# Mutations in a minibinder against a Bacillales DUF2691 protein

The target was a DUF2691 domain-containing protein from Bacillales, and the sequence used may represent a single domain of it. The binding site spanned several strands and their neighbouring loops, mixing aromatic, aliphatic and acidic side chains.

Target sequence: MKKIGINFFVNDTIHTDFLLSDILLNMIDLSWYWVRGGGENYQVEGEDYNKILTPLFNDEEVVLTGEKFIERITTTKHYVITADFKAFPTKEDIVKILDYQDFENSSCQLAIIILDTGYVSVYLKDEPIIKGFMEKAKKNGFSNINIIVADSSNPNPSLTT

Starting binder sequence (63 residues): MPYFKDEDDVLDAYERLKKRYDELEENGDDDDDDEIKRELFLIKLRLRYLERVLEKFAEKRRR

The predicted pose of the binder on its target:
């Protein structure tokens, strides 16, 4: 059975204060380009964060360099309700990814989807990295850690929010 | 697999979160507690998300 990703829950799915960096830091190639899909991610820094709803990424920040993406998720405290990010080796490799078949047929190296305020799915081309995600998830106390395998029961899952 | 399998799961999550919101609001009568104010604000964002999920289920039923 081919291992294609990992899923887990981050703390209490009703209330969570995890960061995207808790999942992704040191697990990704800094040379990748990141494409922001849908999702609701808000800054929780500054004096008035509990009065002003400021998104973590600007509307114009749809494609980001790995350096900018990592800087944002490590230096700005944020609150994740849903997330949709895909990583590509080059800007020219960027294509629309709506489901697993799109992911598999493309150069997309990583797709992270966070739904239901704490259900995380990470799809990966590099199977050995999946073990690293499992170890990091355990270290951070995430629960219900499962390896995603290619199977006939859900052969083409949606990869969008 | 999505965490919410059906509308009942979403309703259960919504009701639990609304109860926590109400408890914090009622028991947080110390107006100086910024942590409680922060939690109430974040819970409200999550309640609004769950309301959108419920509306999607309601929309499907009307079709």

All structures and binding changes described here were computed, and none was measured experimentally.

The starting binder laid its second helix across the site, from target Y49 and L53 through Y79 and I81 to D116 and T117. Its N-terminal loop also reached target D116 and Y119. Each candidate was built on, and compared with, the best design so far, called the working design. All mutations refer to the binder.

## F41W/R52L

The F41W/R52L candidate was predicted to bind more weakly than the starting design. In helix 2, F41 had rested against target N50 and L53, and R52 had formed a salt bridge with target E40. Tryptophan needs more room and leucine cannot pair with a carboxylate, so either could have been responsible. No reliable pose emerged to distinguish them.

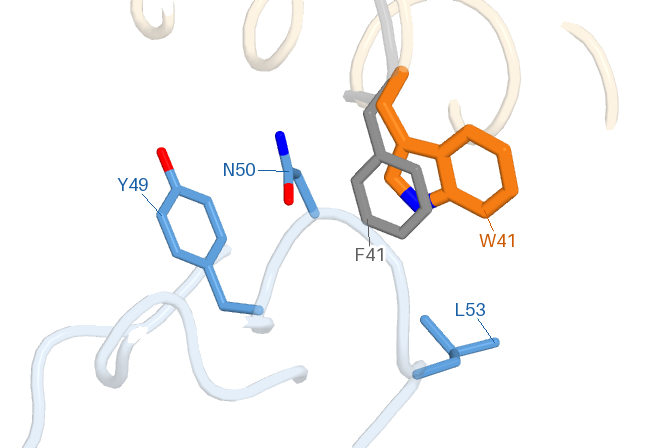
F41W laid onto the earlier pose near target Y49, N50 and L53, with the old side chain gray, the new one orange and target residues blue. Each close-up shows one of several predicted models, with close polar atoms joined by dashes; the text counts only contacts that most of the models share.

## F41Y/R46K/Y49F

Weaker binding was also predicted for F41Y/R46K/Y49F, whose placement was uncertain. Binder R46 had hydrogen-bonded to target Y79 and the T13 backbone, while binder Y49 had lain against target I81 and T82 and hydrogen-bonded to D116. Lysine offers fewer donors than arginine, and phenylalanine lacks a hydroxyl, so this polar network may have suffered. The hydroxyl added at position 41 could also have contributed.

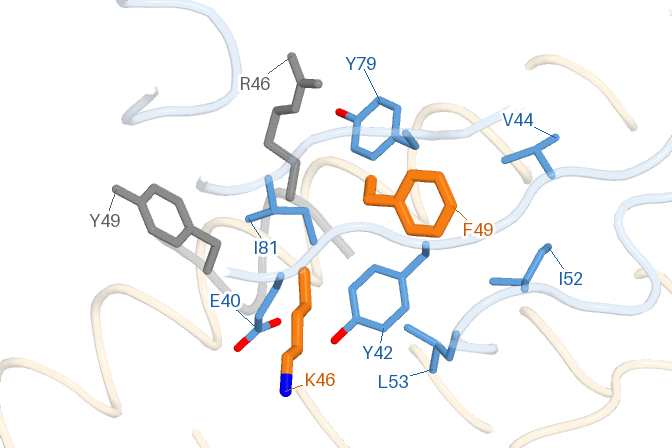
R46K and Y49F among target residues including E40, Y42, Y79 and I81.

## F4K/R46Y

With F4K/R46Y, the binder was expected to bind more weakly. F4, in the N-terminal loop, had packed against target D116 and bonded to it through the backbone. Lysine might suit that acidic neighbour, but the accompanying tyrosine replaced the flexible, charged R46 with a rigid ring. Without a dependable pose, their effects could not be separated.

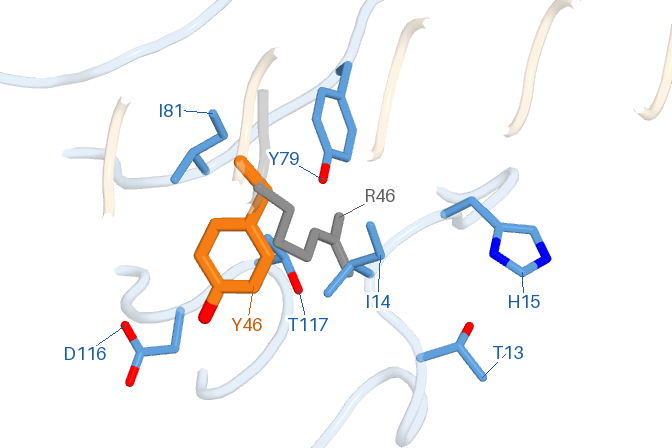
R46Y with target T13, Y79, D116 and T117 among its neighbours.

## E39A/R52E

E39A/R52E gave a candidate predicted to bind more weakly, again with no settled pose. Alanine removed most of the helix 2 side chain that had touched target H15. R52E put a negative charge where arginine had paired with target E40, making repulsion a plausible, though unisolated, cause.

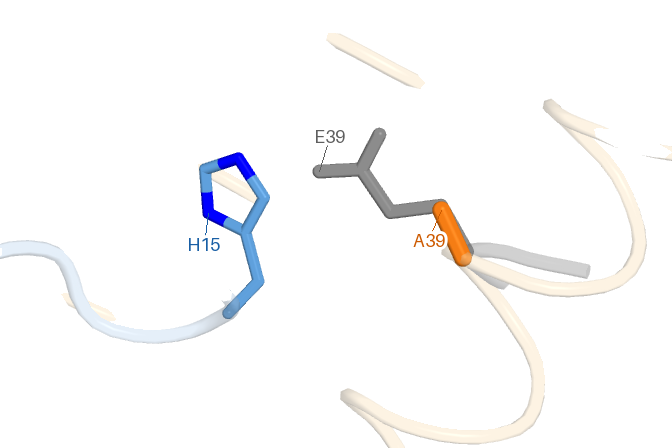
E39A beside target H15.

## F4Y/R16L/E39R

Predicted binding was essentially unchanged by F4Y/R16L/E39R. Y4 did not retain the contact of F4 with target D116, and R39 did not retain that of E39 with target H15. Position 16, in helix 1, had no lasting contact as either residue. The lost contacts appeared dispensable here, unless the mutations offset one another.

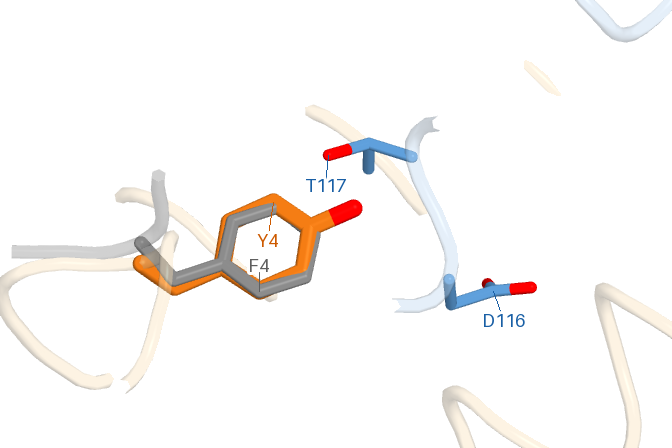
F4Y near target D116 and T117.

## R38Y/L42F

The R38Y/L42F pair was predicted to weaken binding. In helix 2, R38 had lain against target Y49, and L42 against target Y79. Aromatic rings on successive turns may have been hard to accommodate, and a positive charge was lost as well, but the pose was too uncertain to confirm either explanation.

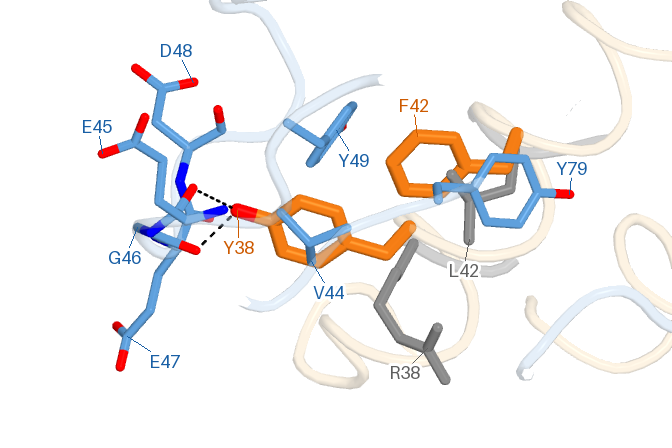
R38Y and L42F with target residues including V44, Y49 and Y79.

## R16K/L42I/L45E

R16K/L42I/L45E was predicted to bind far more weakly and could not be placed reliably. L45 had sat against target Y42 and L53, a hydrophobic patch where burying glutamate would be costly. That seemed the likeliest cause, although β-branched isoleucine could also have disturbed helix 2. R16 had made no persistent contact.

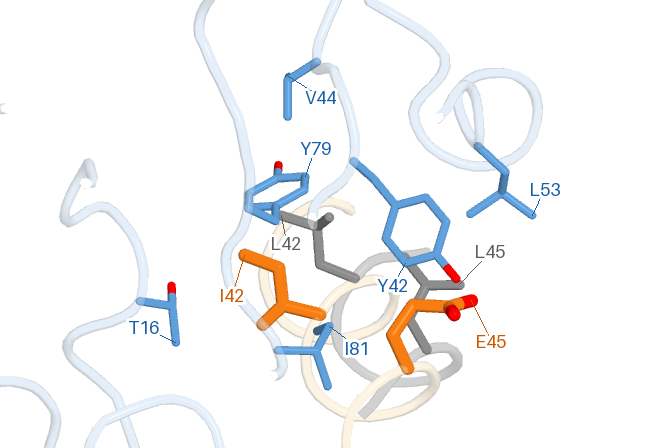
L45E and L42I facing target residues including Y42, V44, L53 and Y79.

## M1N/I43L

The M1N/I43L candidate was predicted to bind more tightly and became the working design. M1 had grazed target Y119, whereas N1 grazed target L115, and position 43 stayed out of contact. The pose shifted, so that R46 gained a salt bridge with target D116 and Y3 packed against target L115. R46 lost its hydrogen bond to target Y79, and the backbones of Y3 and F4 lost theirs to D116.

The benefit was probably indirect, perhaps reflecting the preference of leucine for helices or a rearranged N-terminus. Neither mutation was tested alone.

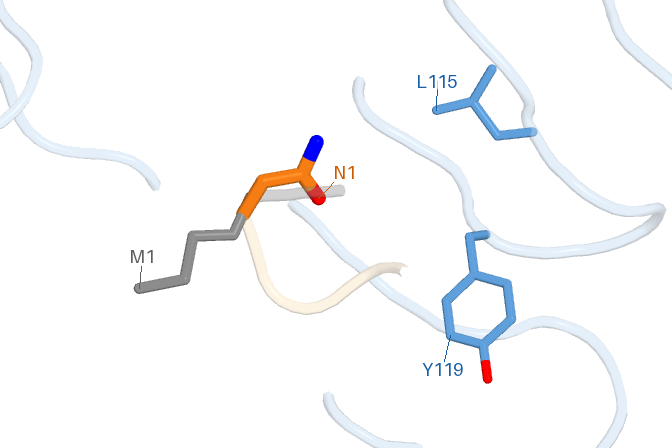
M1N near target L115 and Y119.

## Y3P

With Y3P alone, the binder was predicted to bind much more tightly, and the mutation was carried forward. Proline packed against the same target residues as tyrosine had: L115, D116 and Y119. Further away, R38 gained a hydrogen bond to the backbone of target I14, and E39 and L42 came to rest on that residue. Because proline restricts the backbone, it may have held the loop in a suitable shape while letting helix 2 settle against the target.

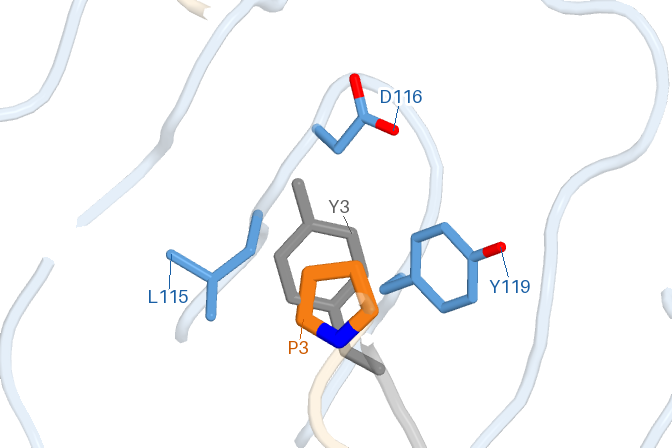
Y3P against target L115, D116 and Y119.

## R38L

R38L caused a large drop in predicted binding strength. In the working design, R38 had formed a salt bridge with target D17, bonded to the I14 backbone and packed against target Y49. Leucine kept the Y49 contact and added one with target T16, but made neither polar interaction. E39 also lost a hydrogen bond to target H15. Nonpolar packing apparently could not replace the charged end of arginine.

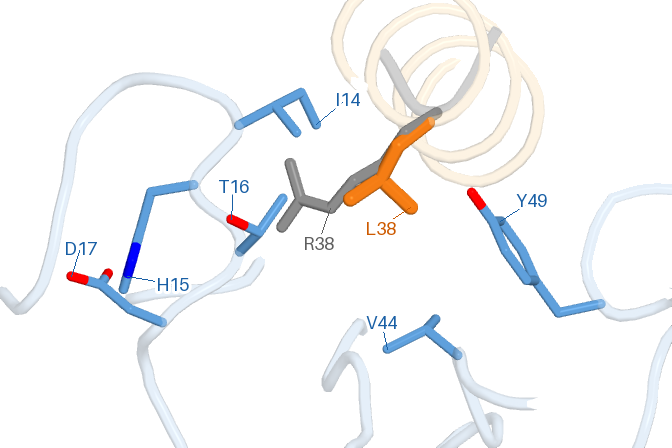
R38L with target residues including I14, T16, D17 and Y49.

## N1P

The N1P candidate was expected to bind far more weakly. N1 had by then been lying against target N7, whereas proline only brushed target F9, and L42 lost its contact with target I14. Proline lacks the side-chain amide of asparagine and may have positioned the terminus poorly, although these modest contact changes did not fully explain so large an effect.

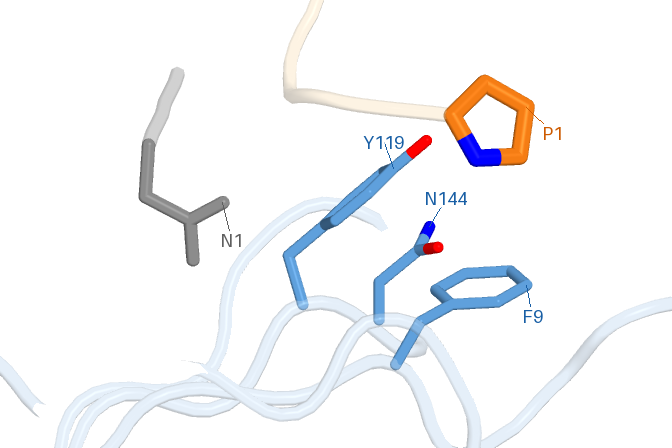
N1P, with the old binder laid onto the new pose, near target F9, Y119 and N144.

## K5D/D12A/R63Q

Much weaker binding was predicted for K5D/D12A/R63Q. These positions, in the N-terminal loop, helix 1 and the C-terminus, had no stable target contact before or after mutation. Elsewhere, P3 lost its packing against target D116, and R38 its packing against target Y49. A more negative binder may have suited the acidic site less well, but the contacts offered no direct explanation.

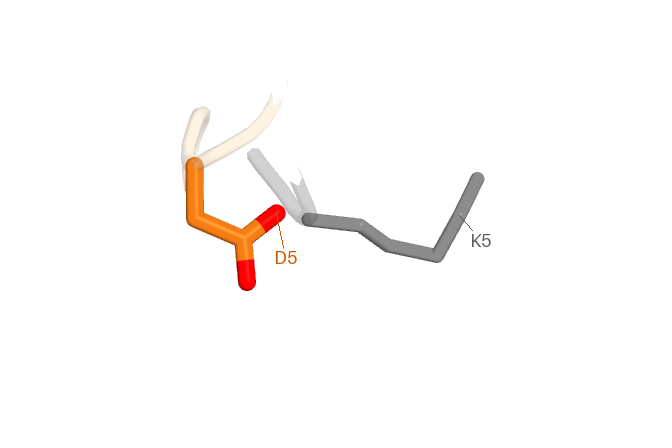
K5D, with no target residue close enough to be drawn.

## F41H

On its own, F41H was predicted to make the binder bind far more weakly. Phenylalanine had packed against target Y49, N50 and L53. Histidine gave up N50 but kept the others and added a hydrogen bond to the target Y49 backbone. Meanwhile, P3 parted from target D116, and R38 and E39 from target I14. The new bond evidently did not compensate for a smaller, more polar ring.

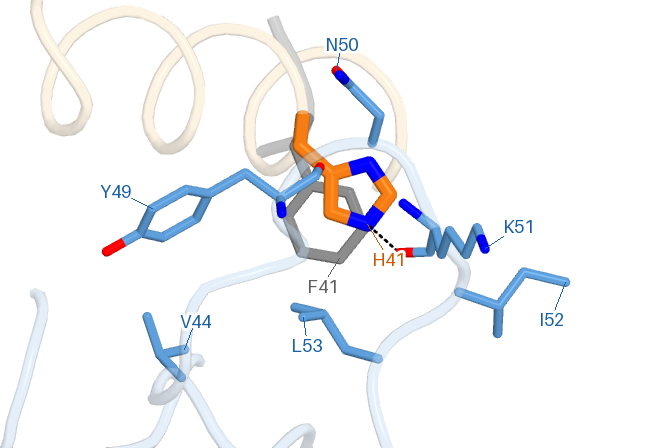
F41H with target residues including Y49, N50 and L53.

## L45M

L45M was likewise predicted to bind much more weakly, leaving no trustworthy pose. Leucine had fitted among target Y42, L53 and I81. Methionine is also hydrophobic but is longer, unbranched and more flexible, which suggested that this patch selected for shape as well as nonpolar character.

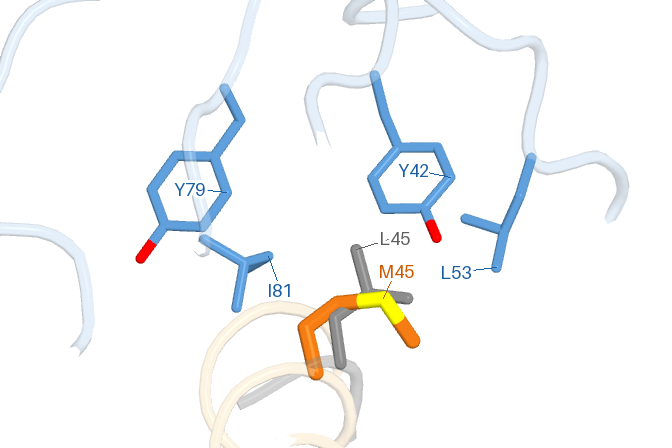
L45M among target Y42, L53, Y79 and I81.

## P2T/F4Y/L17V

P2T/F4Y/L17V was predicted to bind more tightly and was adopted as the working design. Y4 kept the packing of F4 against target D116 and added a hydrogen bond to it. T2 lightly touched target L115, where P2 had made no lasting contact, and position 17 in helix 1 remained out of contact. N1 gained hydrogen bonds to target S158 and T160, while R38 and E39 lost their contacts with target I14, and E39 its bond to H15.

Better anchoring of the N-terminal loop may have outweighed those losses. F4Y could not be credited alone, particularly as it had brought no gain in an earlier combination.

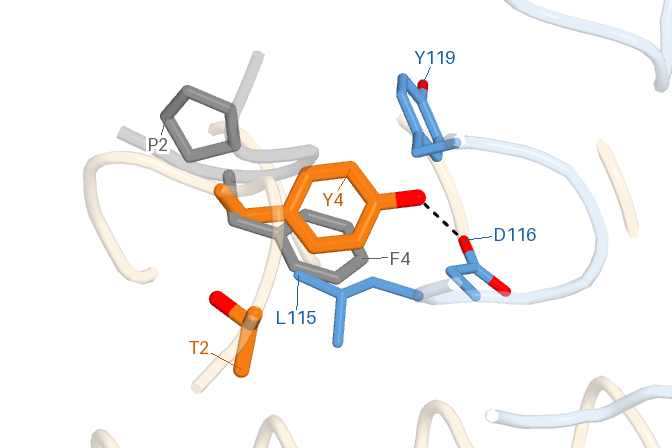
F4Y and P2T near target L115, D116 and Y119.

## R46A/L50Y

The R46A/L50Y candidate was expected to bind more weakly. Alanine gave up the salt bridge to target D116 and the hydrogen bond to T117, and only skimmed target Y79 and T117. Y50, in helix 2, bonded to the backbone of D116, which L50 had scarcely reached. T2 gained a hydrogen bond to D116 as Y4 lost its own, and L42 lost a backbone bond to target Y79. The new contacts seemingly did not make up for the missing arginine.

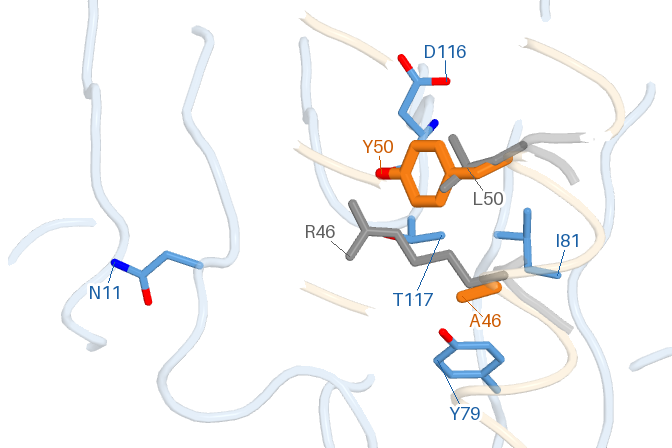
R46A and L50Y with target N11, Y79, I81, D116 and T117.

## E55A

E55A left predicted binding about the same and was not kept. Neither side chain engaged the target from this position late in helix 2, consistent with the neutral result. Binder E35 came close to the like-charged target D17, without evident net cost.

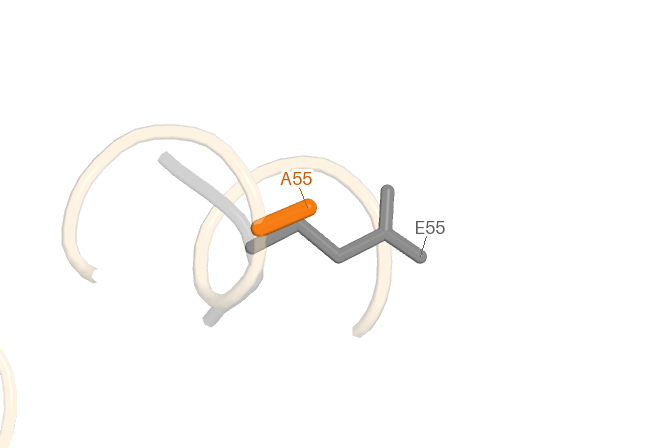
E55A, with no target residue within drawing range.

## D34P

The D34P candidate was predicted to bind about as tightly as the working design, which was retained. Aspartate and proline each made only glancing contact with target Y49. Proline was probably tolerated because it lay near the start of helix 2, where its missing amide hydrogen matters little.

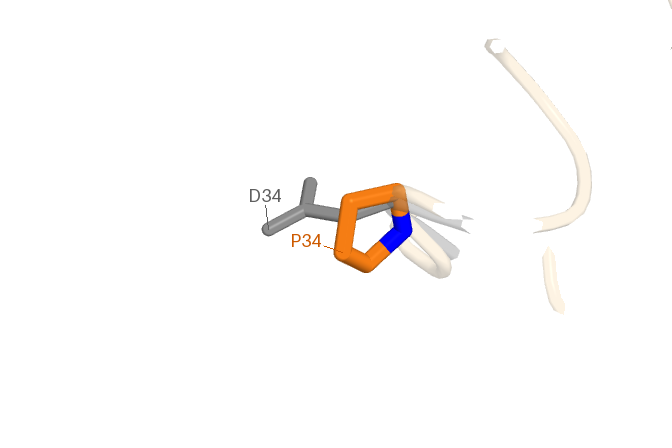
D34P, shown without target residues because none was near enough.

## R38W/L42W/R46H

For R38W/L42W/R46H, binding was predicted to be far weaker, and no reliable pose was found. R38 and R46 had paired with target D17 and D116, respectively, and L42 had nestled against target D17, V44 and Y79. Losing the arginines and adding bulky indole rings probably compromised both charge pairing and fit, though the individual contributions were unresolved.

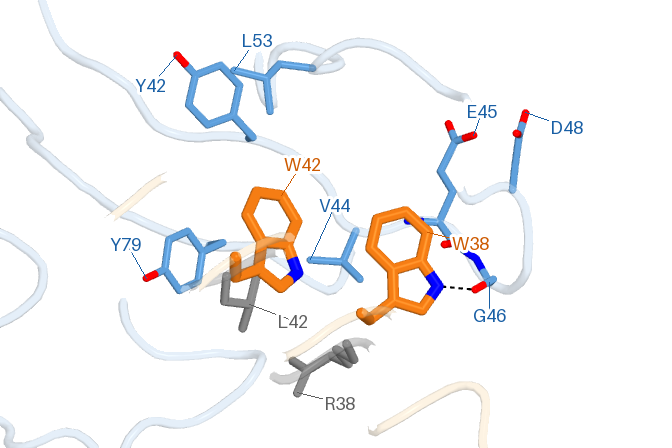
R38W and L42W with target residues including Y42, V44, L53 and Y79.

## The final design and what the target favors

The best design carried M1N/P2T/Y3P/F4Y/L17V/I43L. It was predicted to bind far more tightly than the starting design, and its interface was modelled with confidence.

Final binder sequence: NTPYKDEDDVLDAYERVKKRYDELEENGDDDDDDEIKRELFLLKLRLRYLERVLEKFAEKRRR

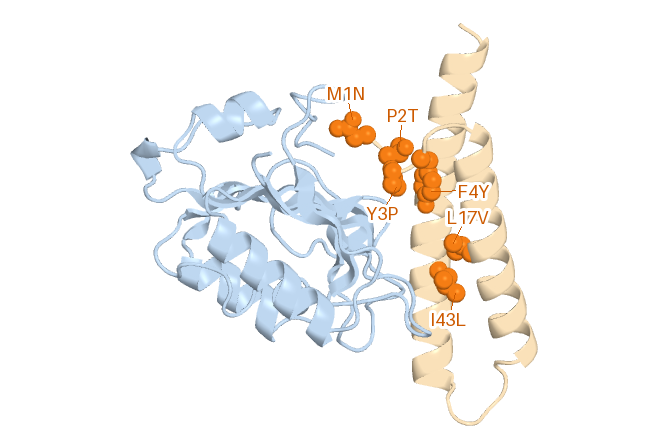
The final complex, with the target pale blue, the binder pale orange and side chains that differ from the start as orange spheres.

The predictions favored a hydrophobic core on helix 2: binder F41 against target Y49, N50 and L53, L42 against V44 and Y79, L45 against L53 and Y79, and binder Y49 against I81, T82 and D116. Around it, binder R38, R46 and R52 paired with target D17, D116 and E40, respectively. Single mutations supported R38, F41 and L45 directly, whereas the evidence for L42, R46, Y49 and R52 came only from combinations.

In the N-terminal loop, the predictions favored proline at position 3, against target L115, D116 and Y119, and asparagine at position 1, which ultimately bonded to target S158 and T160. Tyrosine at position 4 added a bond to D116, although its benefit was not isolated.

They disfavored replacing the interface arginines, putting larger or more polar side chains in the core, exchanging L45 even for methionine, and placing proline at position 1. Positions 34 and 55 tolerated the substitutions tried, but lying outside the interface did not guarantee that a residue could be changed without a predicted loss of binding.